Student: The target is a secretion system C-terminal sorting domain-containing protein from an Ignavibacteriota bacterium, and the binder is an 84-residue minibinder.

Target sequence: MGKTMEEILPTEFQLKQNYPNPFKERTTIKFCVRDKARIGVEVFDSGRNKVETLVKEIKEAGTYKVEFNAKELANGIYFYRLQAGDFIETKKMVLLR

Starting design: SEEDKRLLERLFRRIARRYKRLARAKERASPARKRRIQRRMNRLARAAQAVADEYARFALGLEDLGGLSEEFVEEIEEVIEEEE

A model of the two together, with the target as the first chain:
Amino acid sequence: MGKTMEEILPTEFQLKQNYPNPFKERTTIKFCVRDKARIGVEVFDSGRNKVETLVKEIKEAGTYKVEFNAKELANGIYFYRLQAGDFIETKKMVLLR
Amino acid sequence: SEEDKRLLERLFRRIARRYKRLARAKERASPARKRRIQRRMNRLARAAQAVADEYARFALGLEDLGGLSEEFVEEIEEVIEEEE
Repeated sequence: MGKTMEEILPTEFQLKQNYPNPFKERTTIKFCVRDKARIGVEVFDSGRNKVETLVKEIKEAGTYKVEFNAKELANGIYFYRLQAGDFIETKKMVLLR
Repeated sequence: SEEDKRLLERLFRRIARRYKRLARAKERASPARKRRIQRRMNRLARAAQAVADEYARFALGLEDLGGLSEEFVEEIEEVIEEEE
């Protein structure tokens, strides 16, 4: 029998959609690292102001999760961006409470 | 266009205000009314997501593939204006 999906290393850098979305207080952002790289995961508001840096470190290949906490932020559309070397991907998330 | 972007921002704020009012009302509602309020809130949350999807086309520098549909705006407004 083949390996489970949990044991398979990612074949690409990838930013996944947060869950839950919309979210009330907390949401999980998942991302994939193809090769060892310096990883940045940052959250921005709709005016492109940085709200928080969730990840800023070197990570080995693998699949990761990080939690974002809305704290006192207003309902709105927010963006989160994965940067891994030359790879950059941005997605949106909706805070609604 | 800038006009479309501003319209989407206004629609989102209207959705969020209604959602918040319903969430407050839900806190004091009977179990049956809580379920009705939750269904209404779920429709608003889906509308908020649809508005965010349209908004991203402009905010993330994605190419504008066309103006904002009048049908889309009408559909969102109907959800906002539904009776509780």

How does the design sit on the target?

Tutor: Nothing here is measured in a lab: the structures and the effect of each substitution both come from computer prediction. The binder uses two helices. On the first, Phe12 lies against target Gly76, Ile77 and Val94, and Tyr19 against target Leu96 and Arg97. On the second, Ala52, Tyr55, Ala56, Ala59 and Leu60 cover strand residues including target Ile77, Phe79, Thr90 and Lys92. Binder Gln49 hydrogen-bonds to target Asn21, and binder Asp53 forms a salt bridge with target Lys92. Each step is compared with the template, the best design up to that point.

Student: The first step combines p.Phe12Leu and p.Asp64Gly. Phe12 covers target Gly76, Ile77 and Val94, while Asp64 is in a loop with no lasting target contact. What happens?

Tutor: It is a much poorer predicted binder, and the model cannot place it reliably. Leucine may cover that patch less well than a flat ring, but glycine could also loosen the loop, and the two effects cannot be separated.

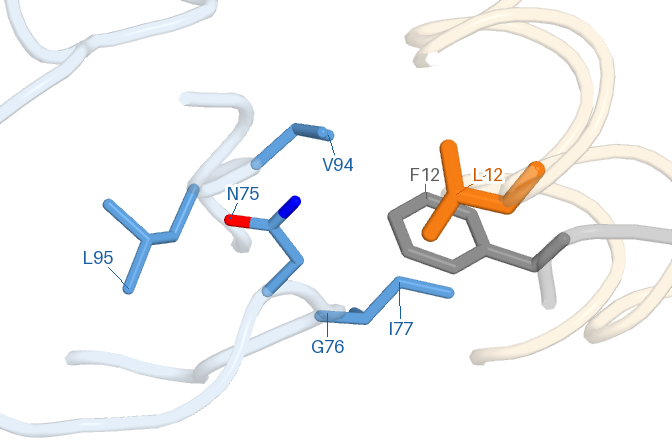
Binder p.Phe12Leu near target Gly76, Ile77 and Val94, with the old side chain gray, the new one orange and target residues blue. Only one of the repeated predictions is pictured each time, with dashes for its possible hydrogen bonds; the discussion ignores those that don't recur across predictions.

Student: What about p.Tyr55Glu? That second-helix tyrosine rests on target Ser46, Ile77 and Phe79.

Tutor: The modelled interface deteriorates sharply, leaving no dependable pose. Ile77 and Phe79 offer a nonpolar surface, which probably suits a ring far better than a carboxylate that prefers water.

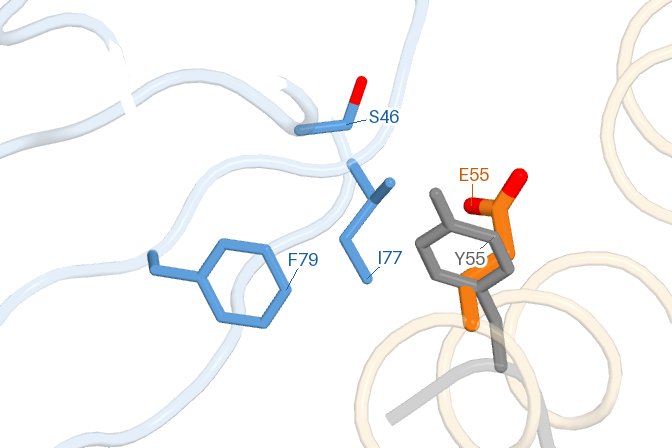
Binder p.Tyr55Glu beside target Ser46, Ile77 and Phe79.

Student: Next are p.Gln49His and p.Leu60Gln. Gln49 hydrogen-bonds to target Asn21, and Leu60 touches target Phe79 and Thr90.

Tutor: Together they give a large predicted loss and an uncertain placement. Histidine might fit poorly near Asn21, or polar glutamine might weaken the packing on Phe79. Either could be responsible.

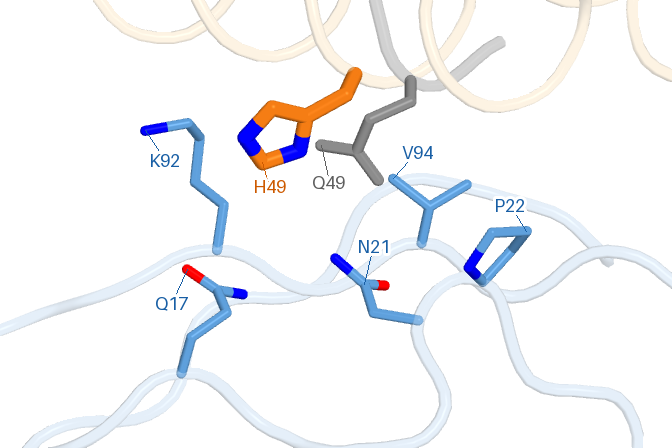
Binder p.Gln49His near target Asn21, Pro22 and Val94.

Student: And p.Gln49Phe alone, replacing that same partner of target Asn21?

Tutor: It ranks lower. The ring leans on Asn21 without the hydrogen bond, and binder Ala45 now meets target Pro22. A bulky aromatic group seems a poor match for this polar loop residue.

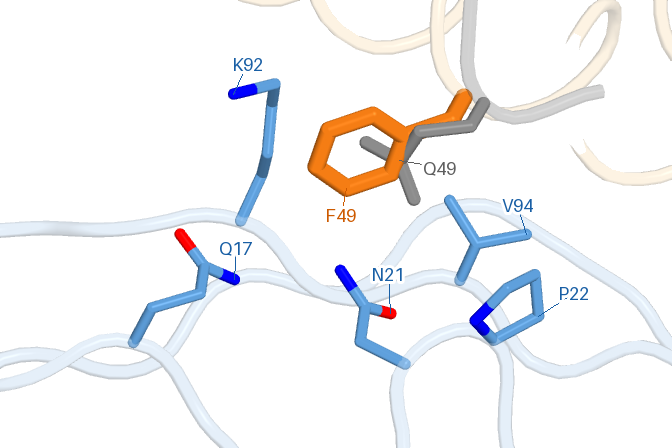
Binder p.Gln49Phe near target Asn21, Pro22 and Val94.

Student: How does p.Gln49Val do at that hydrogen-bonding position?

Tutor: It is a better predicted binder and becomes the template. Val49 and binder Ala45 both contact target Pro22, while binder Ala52 loses touch with target Lys92. The hydrogen bond appears dispensable, perhaps because a compact nonpolar side chain sits well against proline. The Ala45 contact alone cannot explain the gain, since it also appears with Phe49.

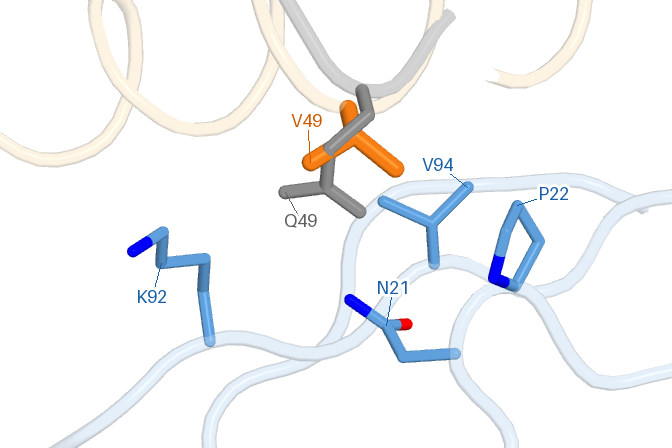
Binder p.Gln49Val near target Asn21 and Pro22.

Student: On the first helix, Ala16 only grazes target Asn75 and Leu96. What does p.Ala16Leu do?

Tutor: It is computed to be strongly unfavorable, with no trustworthy pose. A light contact need not mean spare room, and leucine may push the helix away from the target.

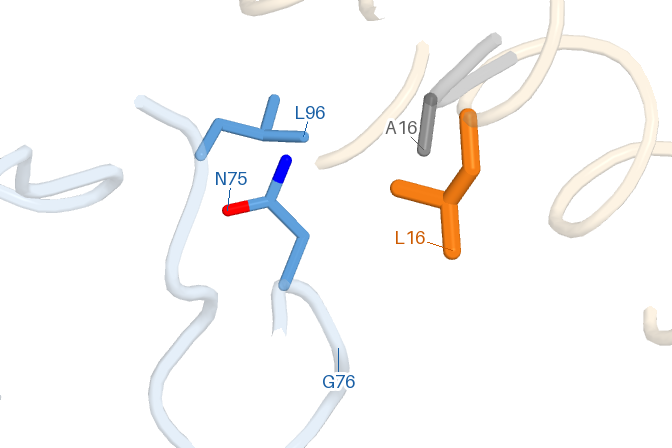
Binder p.Ala16Leu near target Asn75, Gly76 and Leu96.

Student: Now p.Tyr19Leu comes with p.Ala56Met. Tyr19 lies along target Leu96 and Arg97, and Ala56 against target Lys92.

Tutor: The pair ranks far lower, and its position on the target is unresolved. Losing the ring could cost packing, and methionine could crowd Lys92, but this step cannot tell those apart.

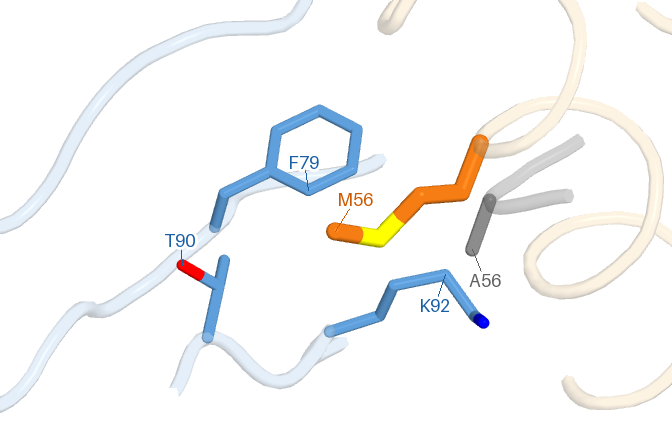
Binder p.Ala56Met near target Phe79, Thr90 and Lys92.

Student: What of p.Leu68Ile, at a loop residue with no consistent target contact?

Tutor: The prediction is essentially unchanged, so the template stays. Isoleucine makes no regular contact either, as one might expect from a conservative swap away from the interface.

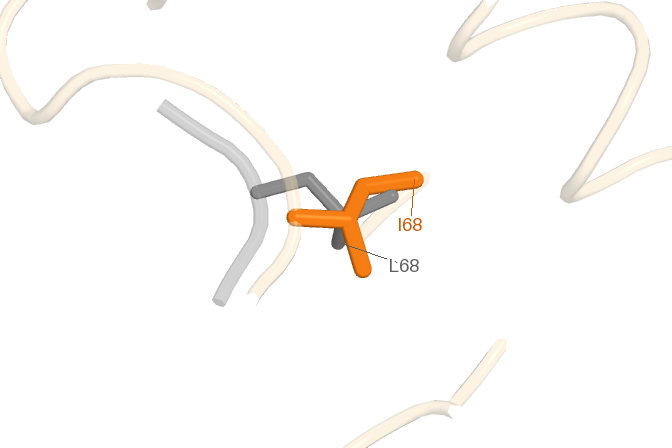
Binder p.Leu68Ile, with no target residue close enough to draw.

Student: Then come p.Glu9Leu on the first helix and p.Leu62Glu in a loop. Neither original residue keeps contact with the target.

Tutor: This is a predicted gain, and both substitutions join Val49 in the template. Leu9 brushes target Ser46 and Ile77, while Glu62 stays clear. Nonpolar surface near Ile77 and a charge facing water could each help, but such faint contacts explain little, and neither substitution can take the credit alone.

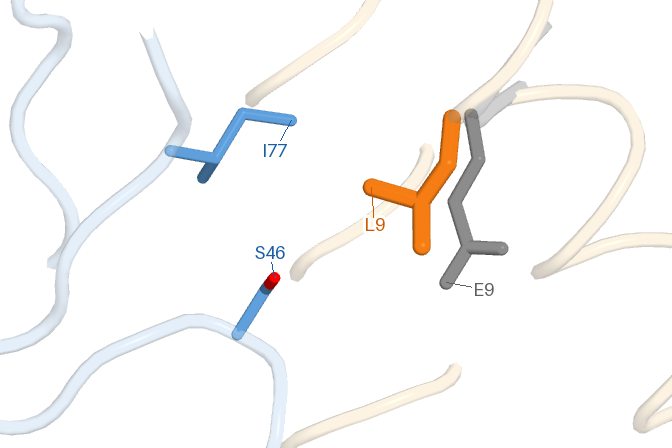
Binder p.Glu9Leu near target Ser46 and Ile77.

Student: Ala52, on the second helix, sits against target Ile77. How does p.Ala52Phe fare?

Tutor: The modelled interface deteriorates badly, and no convincing pose emerges. Alanine probably lets the helix lie close to the target's strands, in a space too tight for a ring.

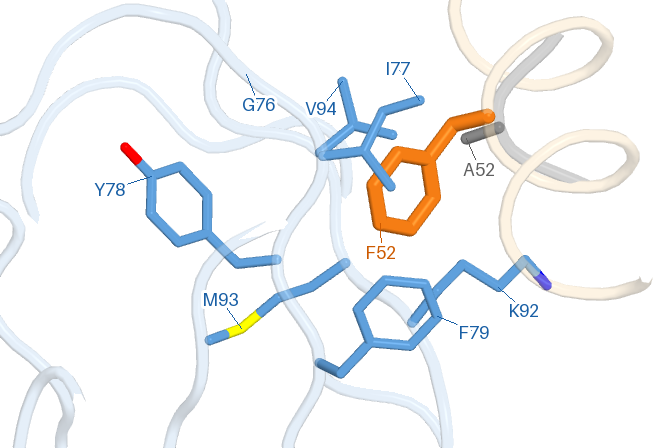
Binder p.Ala52Phe, overlaid on the template's pose, near target Ile77, Lys92 and Val94.

Student: Consider p.Phe12Ser with p.Ala45Met. In this template Phe12 touches target Asn75 as well as Gly76, Ile77 and Val94, and Ala45 touches target Pro22.

Tutor: That makes a far poorer predicted binder, which the model cannot dock with confidence. Serine offers little to a nonpolar patch, though methionine might also crowd Pro22.

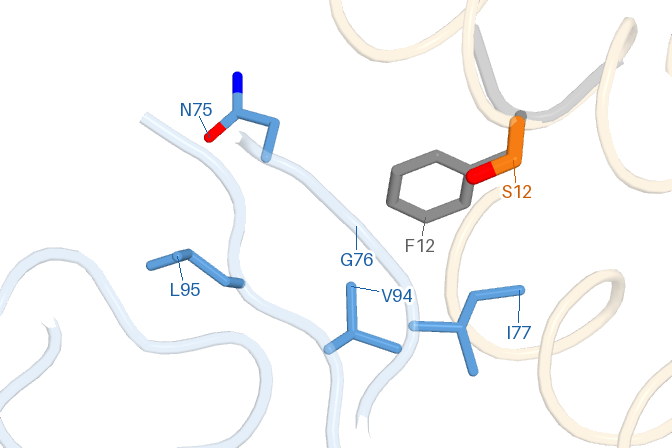
Binder p.Phe12Ser, overlaid on the template's pose, near target Asn75, Gly76, Ile77 and Val94.

Student: What about p.Tyr19Val, p.Lys20Trp and p.Ala52Met together? Tyr19 contacts target Leu96 and Arg97, Lys20 just reaches target Arg97, and Ala52 meets target Ile77.

Tutor: They are computed to be highly unfavorable, and the pose is in doubt. Methionine at 52 may be too large, as phenylalanine seems to be, but the lost tyrosine and added tryptophan are also suspects.

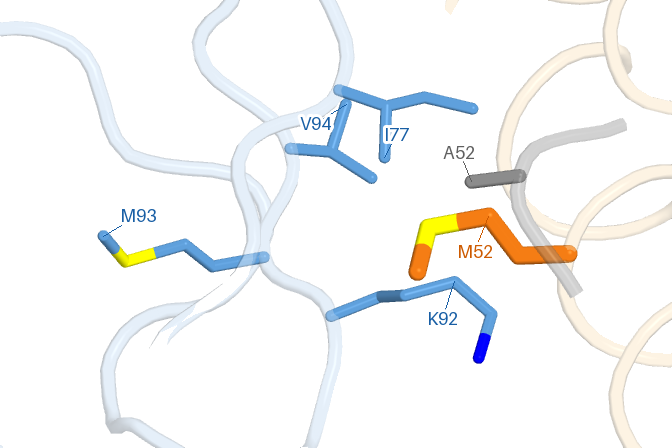
Binder p.Ala52Met near target Ile77, Lys92 and Val94.

Student: Suppose p.Ala52Met comes with p.Tyr19Glu and p.Val49Glu instead. The old residues touch target Ile77, the Leu96 and Arg97 pair, and Pro22, respectively.

Tutor: The predicted loss is again large, with no settled placement. Glu19 could in principle pair with Arg97, but any such benefit falls short. Two charges replace packing side chains while position 52 grows, so the cause is ambiguous.

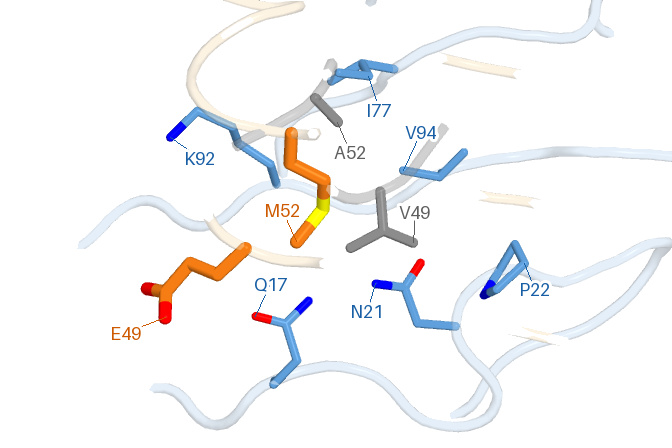
Binder p.Ala52Met and p.Val49Glu near target Asn21, Pro22, Ile77 and Lys92.

Student: And p.Phe12Ser by itself, at the contact with target Asn75, Gly76, Ile77 and Val94?

Tutor: It ranks far lower and has no reliable pose, so serine does that damage without Met45. Glycine has no side chain, and Gly76 likely leaves a shallow surface that a broad ring covers and serine cannot.

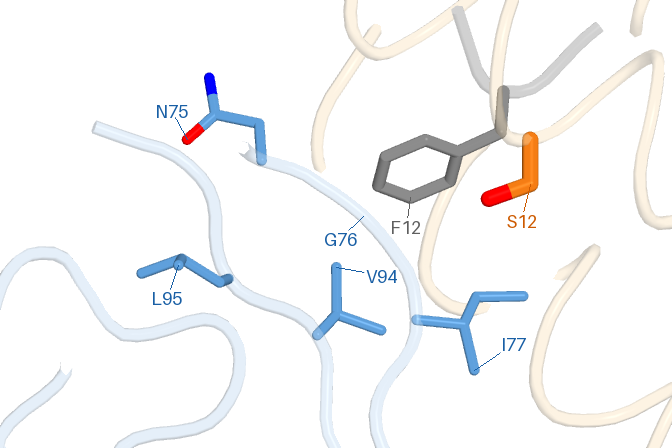
Binder p.Phe12Ser beside target Asn75, Gly76, Ile77 and Val94.

Student: What does p.Tyr19Met alone do, where the ring spans target Leu96 and Arg97?

Tutor: The result is a much poorer predicted binder. Methionine keeps the Leu96 contact but loses Arg97. Aromatic rings can lie flat against arginine, so nonpolar character alone seems insufficient here.

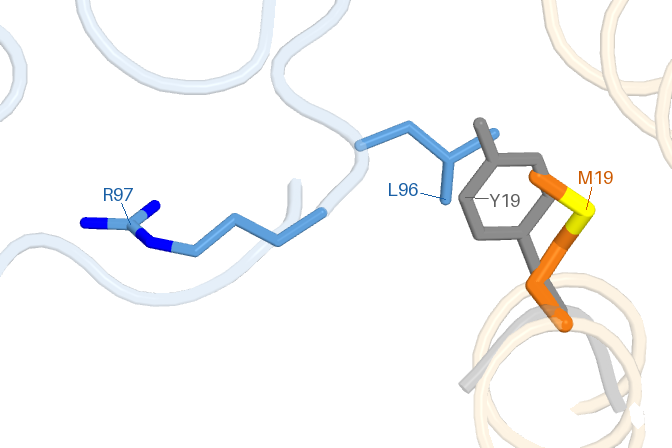
Binder p.Tyr19Met beside target Leu96 and Arg97.

Student: Next are p.Phe12Met, p.Ala45Tyr and p.Asp53Ala. Phe12 covers the patch around target Gly76, Ala45 meets target Pro22, and Asp53 has the salt bridge with target Lys92.

Tutor: The modelled interface deteriorates severely, and the binder's placement is unclear. A ring and a charge pair disappear while bulk arrives near Pro22. Any might matter, so the salt bridge's own worth stays unknown.

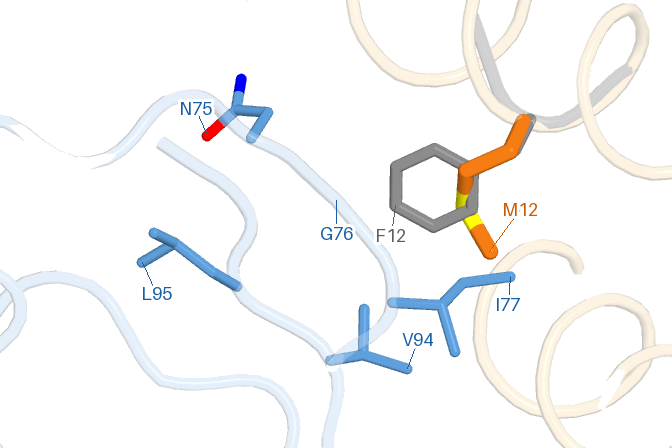
Binder p.Phe12Met, overlaid on the template's pose, near target Gly76, Ile77 and Val94.

Student: How about p.Lys5Gln, p.Leu9His and p.Tyr19Gly on the first helix? Lys5 is near the similarly charged target Arg48, Leu9 skims target Ser46 and Ile77, and Tyr19 rests on target Leu96 and Arg97.

Tutor: They bring a heavy predicted loss, without a credible pose. Removing the lysine might ease repulsion, but glycine removes the ring and tends to destabilize helices. Given the Met19 result, Gly19 is a likely contributor, though it is not isolated.

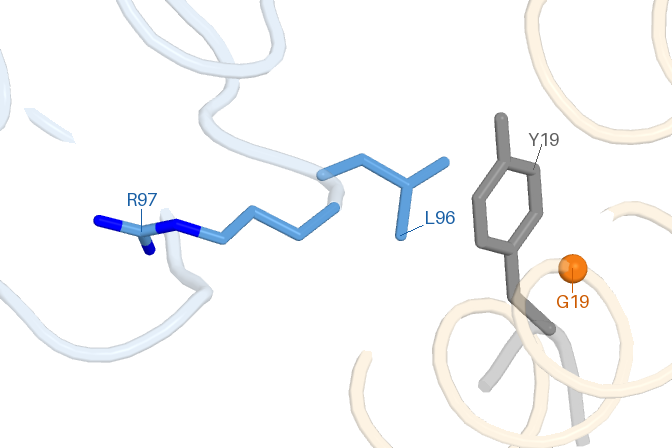
Binder p.Tyr19Gly beside target Leu96 and Arg97.

Student: Take p.Ala16Val with p.Ala56Leu. Ala16 lightly touches target Asn75 and Leu96, and Ala56 now sits on target Phe79 and Lys92.

Tutor: This variant ranks much lower. Val16 presses on Asn75, Leu56 keeps both partners, and binder Ala52 regains Lys92. However, binder Tyr55 loses its packing on target Ser46, and binder Leu60 leaves target Phe79 and Thr90. The added bulk may lever the second helix out of place, with either substitution contributing.

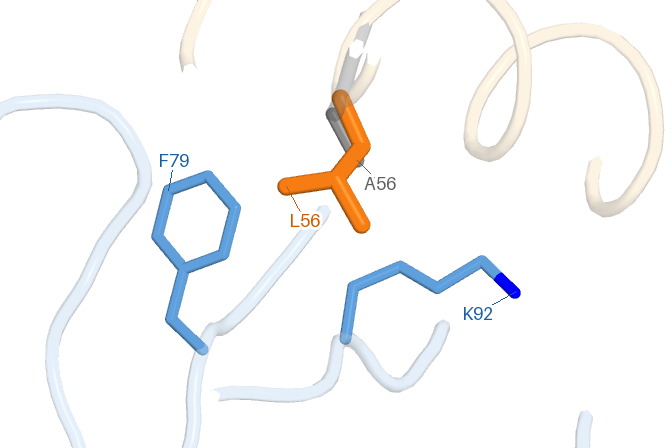
Binder p.Ala56Leu beside target Phe79 and Lys92.

Student: What happens with p.Val49Gln, p.Tyr55Phe and p.Ala59Tyr? Val49 touches target Pro22. Tyr55 lies on target Ser46, Ile77 and Phe79 and hydrogen-bonds to the Ser46 backbone. Ala59 makes only glancing contact with target Arg48 and Phe79.

Tutor: The modelled interface improves, and all three enter the template. Gln49 hydrogen-bonds to the backbone of target Asn21 and contacts target Pro22 and Val94. Phe55 gives up the hydrogen bond but keeps all three packing partners. Tyr59 lies against Ser46, Arg48 and Phe79, with a backbone hydrogen bond to Arg48. Binder Ala52 regains target Lys92, while binder Leu60 loses Phe79. The broader coverage by Tyr59 is a plausible reason, but no variant isolates it.

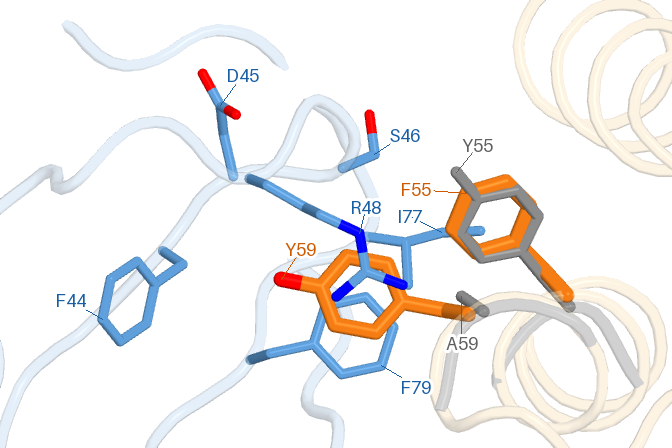
Binder p.Tyr55Phe and p.Ala59Tyr near target Ser46, Arg48, Ile77 and Phe79.

Student: Which design is best overall?

Tutor: That latest template, which ranks far higher than the start and has a confidently predicted interface. It carries p.Glu9Leu, p.Tyr55Phe, p.Ala59Tyr and p.Leu62Glu, with position 49 back to glutamine.

Final design: SEEDKRLLLRLFRRIARRYKRLARAKERASPARKRRIQRRMNRLARAAQAVADEFARFYLGEEDLGGLSEEFVEEIEEVIEEEE

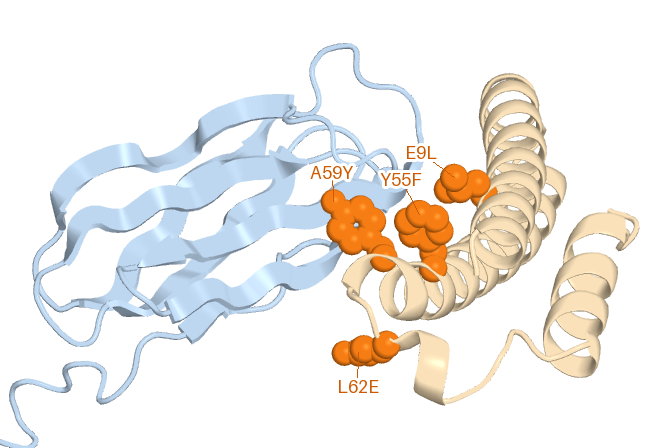
The final complex, with the target pale blue, the binder pale orange and side chains that differ from the start as orange spheres.

Student: So what does this target want from a binder?

Tutor: The predictions favor aromatic rings at binder position 12, over target Gly76, Ile77 and Val94; at 19, along target Leu96 and Arg97; and at 55, on target Ser46, Ile77 and Phe79. A tyrosine at 59, beside target Arg48 and Phe79, belongs to the best combination.

Among those rings, they favor alanine at binder positions 16 and 52, and probably at 56, where larger residues appear only alongside other substitutions. Position 49 can take valine against target Pro22, or glutamine bonded to target Asn21. The best design also keeps Asp53 paired with target Lys92 and Leu60 on target Thr90, though neither is tested alone.

They argue against removing the rings at 12 and 19, putting an acidic side chain at 55 or a phenylalanine at 49, and adding bulk where the helices already lie close to the target.